# Nanobody substitutions at a helix-and-loop site on Lrs14

An asparagine on a target loop, lying directly after a serine, valine and methionine in a helix, marked the site studied here. The target was the HTH-type transcriptional regulator Lrs14 from Sulfuracidifex, possibly a single domain of it, and the binder was a nanobody. All structures and effects on binding were computed, and none was tested experimentally.

Target sequence: MNSQIEILDTARESIKCCYKISDTDFDCLVLLAKLGRPTSSEEMASVMNLSKTTVENSLKKLLDLDLIARQKSNDESRRIGRPKFIYTVSDELLNKIKEDLNRCAETIKNSISASS

Starting nanobody: QVQLVESGGGLVQAGGSLRLSCAASGYIDDNTNFGWFRQAPGKEREGVAAMRDEVDFTLYADSVKGRFTISRDKGKNTVYLQMDSLKPEDTATYYCAANSLGRGGTVDTQWGQGTQVTVSS

The two are predicted to dock like this:
Amino acid sequence: MNSQIEILDTARESIKCCYKISDTDFDCLVLLAKLGRPTSSEEMASVMNLSKTTVENSLKKLLDLDLIARQKSNDESRRIGRPKFIYTVSDELLNKIKEDLNRCAETIKNSISASS
Amino acid sequence: QVQLVESGGGLVQAGGSLRLSCAASGYIDDNTNFGWFRQAPGKEREGVAAMRDEVDFTLYADSVKGRFTISRDKGKNTVYLQMDSLKPEDTATYYCAANSLGRGGTVDTQWGQGTQVTVSS
């Protein structure tokens, strides 16, 4: 029912630590997951009471980590001005996070074992 | 078009509590986002709390996390800010805001008149 959101919230600190992202970056991920549809940075900024620039900086970090995806949103009739981007959480987000957290944990474990 | 009226401000001793109310009237839909902002003299207006009720999303400024709670009563069209453990640095004019997407994807923000909160030591 709400298992994706519950898992994200439970793993907040581990996710932030392994990806080296801020609370703001994480909150952007949670909001996109809760909205559950393609969403613009302007709508996200509106919901979060943050500047568009702040939200876009967080979205770029999440894109670089492959935690979200973006597409160009064309005007329904034709393109006018600069293209607008819409964002979604990545397909199989939880599987991606599990794999990344496992790599993070193995890196730490190997470092400790090598230095014993 | 939304109209917002804040109330509940006042003078309170440090450590005390206060509940702000924001009565909303006019056109409101499920895509309207509510929030509280504050502005102290000589400082820029800053966001304090935000909510998008239909997806159960709330967000707080770091300086107020754990002390302030935003909520909404849809039956009364009223948004609240419960402020606990108040500190002198919380002294400011508090504004209720309603955000909606405007034409062309811009955010249209409607503001209340503000209510003064003064926290004395």

Residues were numbered sequentially along each chain, not by an antibody scheme. In the starting model, the target's asparagine, N49, and its neighbors S46, V47 and M48 met residues from all three CDRs. Each variant was made from the incumbent, the best design so far, and compared with it.

## CDR2 and the CDR1 periphery

R52N was evaluated for its effect on binding, and the prediction was strongly unfavorable. In CDR2, R52 had formed a salt bridge with target E43 and rested against target V47, despite lying near the like-charged target R37. The variant gave no reliable pose. Asparagine is short and neutral, so it probably could not replace the ion pair or the nonpolar stem of arginine.

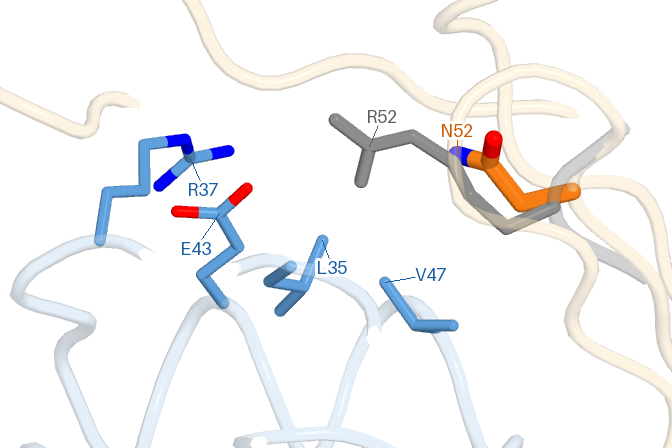
R52N laid onto the incumbent's pose near target L35, R37, E43 and V47, with the old side chain gray, the new one orange and target residues blue. The close-ups each come from a single predicted structure, whose polar contacts are dashed; the text follows the consensus of the predictions, so the two can differ.

The D29S+V55I form was predicted to grip the target about as tightly as the incumbent. CDR1 position 29 made no persistent contact as either residue. In CDR2, V55 had lain against target K34 and L35, whereas the slightly larger isoleucine retained only L35. Neither substitution was kept.

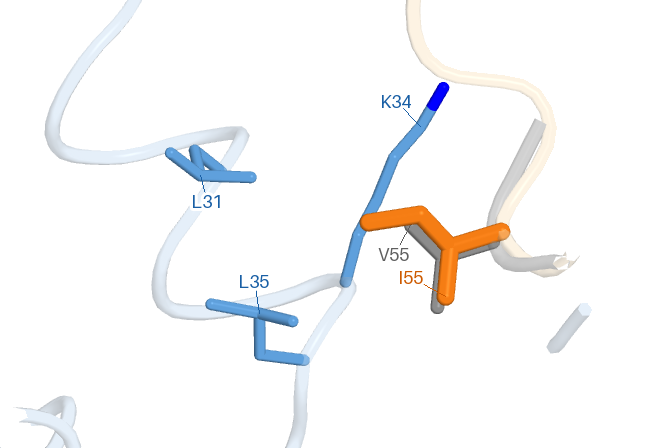
V55I beside target L31, K34 and L35.

Predicted affinity for R52N+V55I fell sharply. The complex could not be modeled with confidence. The result resembled that of R52N alone, suggesting that isoleucine at 55 could not compensate for losing the salt bridge to target E43.

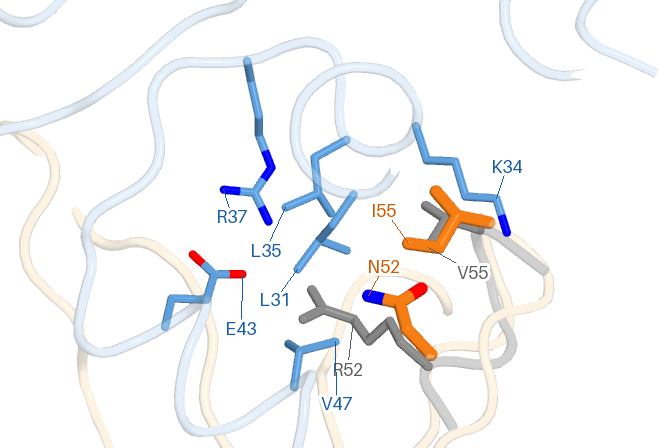
R52N+V55I with target L31, K34, L35, R37, E43 and V47.

When introduced alone, D29S impaired predicted binding. The pose became uncertain even though D29 had no stable contact with the target. The contacts explained neither this loss nor its absence when V55I was also present.

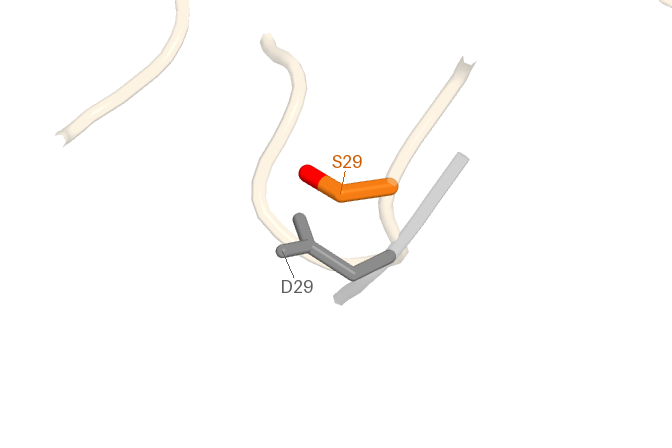
D29S, with no target residue close enough to be drawn.

The modeled effect of R52I was detrimental, though less so than that of R52N. Isoleucine cannot pair with target E43. It might preserve some nonpolar contact with target V47, but no dependable pose was available to show this.

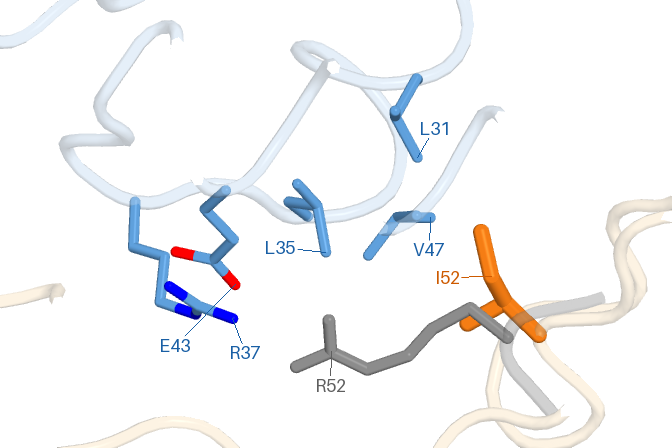
R52I near target L31, L35, R37, E43 and V47.

F57G was called strongly unfavorable in the prediction. The CDR2 phenylalanine had covered a largely nonpolar patch formed by target L31, V47, M48 and the stem of K34. Glycine removes the ring and loosens the backbone, either of which could explain why no well-defined complex emerged.

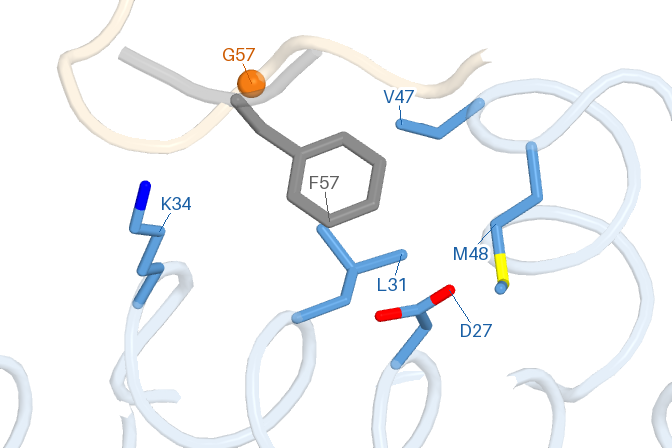
F57G laid onto the incumbent's pose, with target D27, L31, K34, V47 and M48.

## Around target S46 and N49

The A50N+G104A form was predicted to hold the target less tightly. A50 in CDR2 had sat against target M48 and N49, while the backbone of G104 in CDR3 had hydrogen-bonded to target K84. The variant's placement was unreliable. Asparagine may have crowded a space suited to a methyl group, or alanine may have restricted CDR3, but the two effects were not separable.

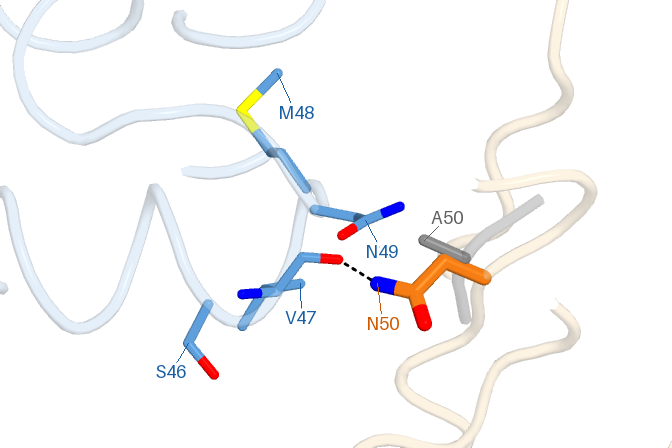
A50N beside target S46, V47, M48 and N49.

Predicted affinity for N33K+G105W dropped steeply. N33 in CDR1 had hydrogen-bonded to target S46 and touched V47, while G105 in CDR3 had only grazed target E42 and K84. No convincing pose remained. Both replacements added bulk, and lysine probably could not reproduce the short polar contact, although either could have caused the loss.

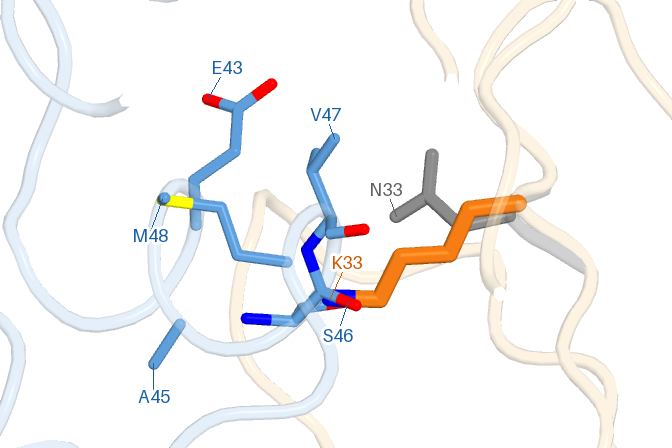
N33K laid onto the incumbent's pose, with target E43, A45, S46, V47 and M48.

When introduced into CDR3, V107Y improved predicted binding. Valine had touched only target S46, whereas tyrosine extended across E42 and E43 as well. The broad ring plausibly covered more of this helix surface, and its hydroxyl suited the polar surroundings. This variant became the incumbent.

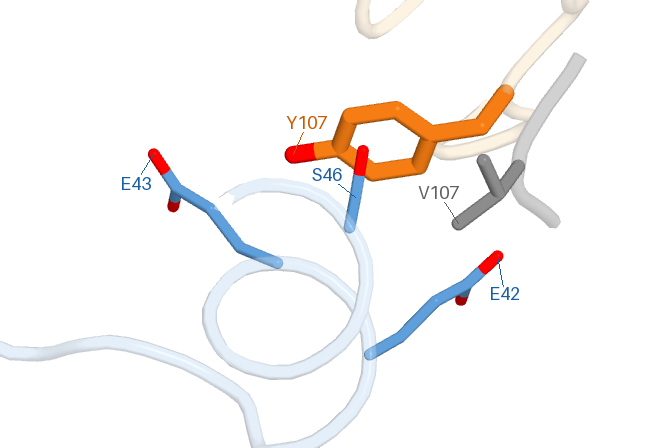
V107Y against target E42, E43 and S46.

The computed effect of G35Y+N99Y was severely detrimental. G35 in CDR1 had lightly brushed target N49, and N99 in CDR3 had hydrogen-bonded to target S46. The model no longer settled on a pose. Two large rings probably overfilled this close-fitting region, though their separate contributions were unknown.

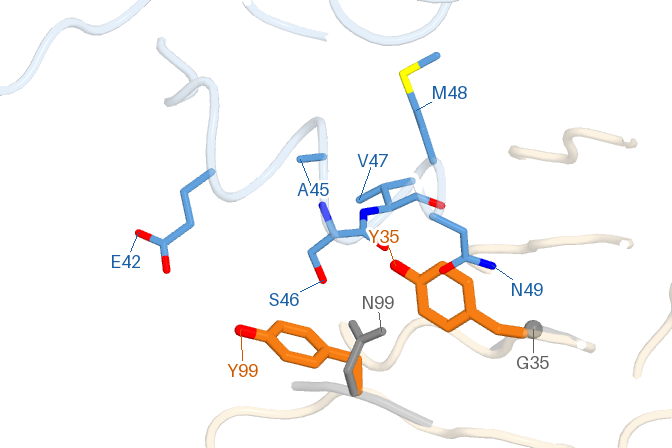
G35Y+N99Y laid onto the incumbent's pose, with target E42, A45, S46, V47, M48 and N49.

## The CDR2 and CDR3 flanks

For V55Y+T106H, the predicted call was strongly unfavorable. V55 had packed against target K34 and L35, and T106 in CDR3 had made only marginal contact with target E42. The variant lacked a trustworthy pose. Tyrosine may have been too large for position 55, but histidine could also have disturbed CDR3.

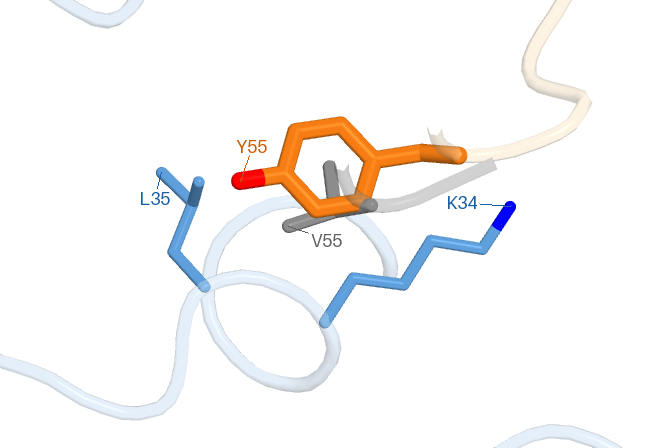
V55Y beside target K34 and L35.

The V55I+T109Y form was predicted to grip the target more tightly. Isoleucine maintained the contacts of valine with target K34 and L35. In CDR3, T109 had made no lasting contact, whereas the longer tyrosine hydrogen-bonded to target N49. That bond offered a plausible explanation, although neither substitution was tested alone. Both entered the incumbent, alongside V107Y.

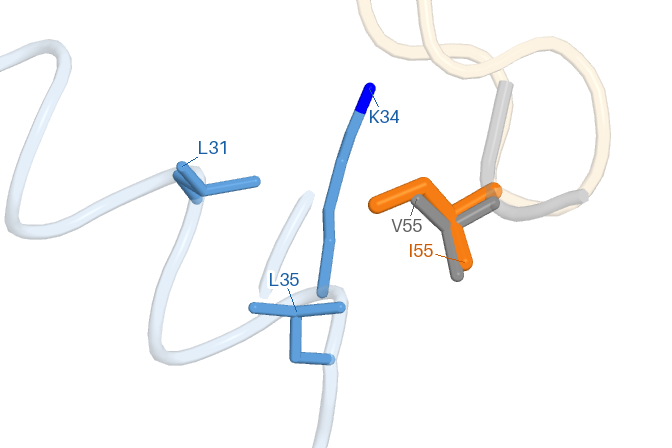
V55I with target L31, K34 and L35.

Predicted affinity for R52S+F57W went down greatly. No reliable complex was obtained. Serine removed the charge that had paired with target E43, consistent with the earlier losses at position 52. Whether tryptophan could fit the target patch around L31, V47 and M48 therefore remained unresolved.

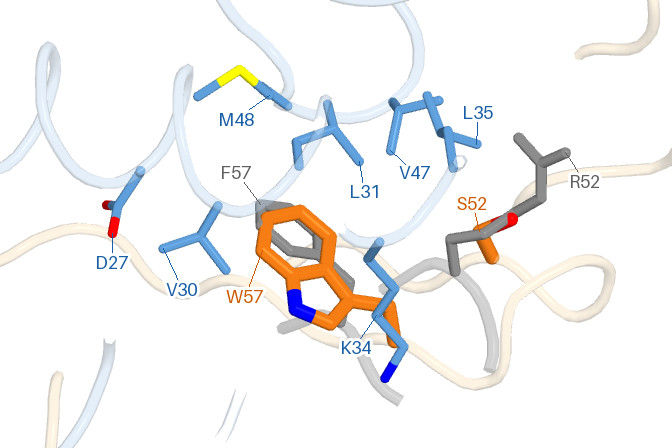
R52S+F57W with target D27, V30, L31, K34, L35, V47 and M48.

Introducing R52I+D56N greatly impaired predicted binding. The pose was again uncertain, and the arginine that bridged to target E43 was again missing. D56 in CDR2 had hydrogen-bonded to target K34 through its backbone, which asparagine could in principle also do. Losing a negative charge near that lysine may have added a cost, but D56N was not isolated.

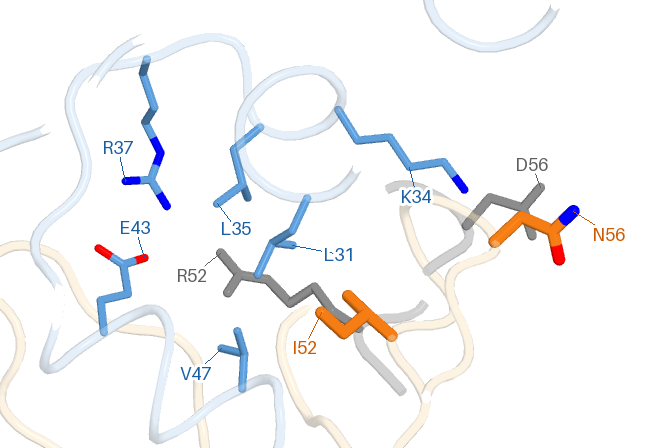
R52I+D56N with target L31, K34, L35, R37, E43 and V47.

The modeled effect of D53E was about neutral. This CDR2 substitution preserved the charge, and neither side chain engaged the target consistently. The hydrogen bond from binder Y109 to target N49 disappeared without an evident penalty, which cautioned against giving that bond too much credit. The incumbent was retained.

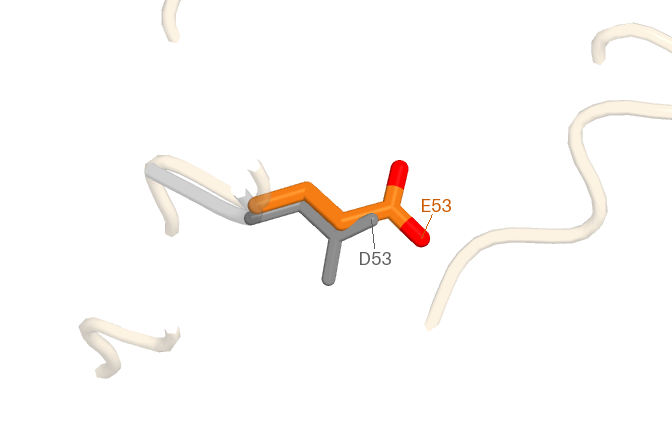
D53E, with no target residue near enough to be shown.

G104D+Y107V was evaluated as favorable for predicted binding. Restoring valine at 107 gave up contact with target E42 and E43 and retained S46. Position 104, no longer bonded to target K84 in the incumbent, made no steady contact as aspartate either. Elsewhere, binder A50 gained contact with target M48, and binder L101 with target E43. A shift in CDR3 may have let L101 take over surface vacated by tyrosine, but neither substitution could be credited alone. Both were carried forward.

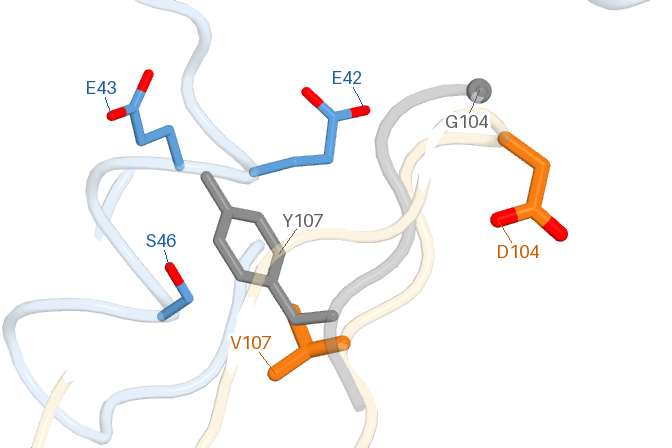
G104D+Y107V with target E42, E43 and S46.

## The resulting complex

The best design overall carried V55I+G104D+T109Y, with position 107 back at its original valine. Its predicted binding was far better than that of the starting nanobody, and its interface was modeled with confidence.

Final nanobody: QVQLVESGGGLVQAGGSLRLSCAASGYIDDNTNFGWFRQAPGKEREGVAAMRDEIDFTLYADSVKGRFTISRDKGKNTVYLQMDSLKPEDTATYYCAANSLGRDGTVDYQWGQGTQVTVSS

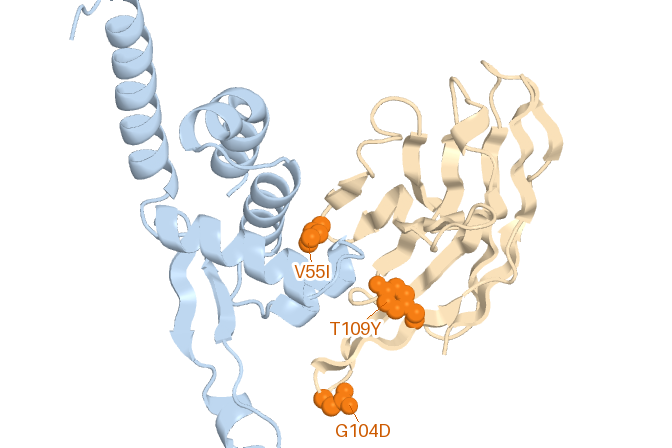
The whole final complex, with the target pale blue, the binder pale orange and side chains differing from the start as orange spheres.

## What the predictions favored

The predictions favored a CDR2 with arginine at 52 to pair with target E43, and phenylalanine at 57 to cover target L31, K34, V47 and M48. A branched aliphatic residue at binder position 55 suited target K34 and L35. The binder's D56 backbone also bonded to K34, while its L59 lay against target D27 and M48. In the framework, K65 formed a salt bridge with target D23, although like charges remained close, with binder K65 near target R12 and binder D62 near D23.

Around target S46 to N49, the favored binder residues were compact: asparagines at 33 and 99 for hydrogen bonding, glycine at 35 and alanine at 50. Framework F37 and CDR3 Y109 also met target N49, while binder L101 covered target E42 and E43. Position 107 accommodated valine or tyrosine, with the preference apparently depending on the rest of the binder, and aspartate at 104 was supported only in combination.

The models argued most clearly against replacing binder R52 with a neutral residue or removing the F57 ring. Less directly, since those variants carried paired substitutions, they discouraged added bulk at binder positions 33, 35, 50 and 99 and an aromatic ring at 55.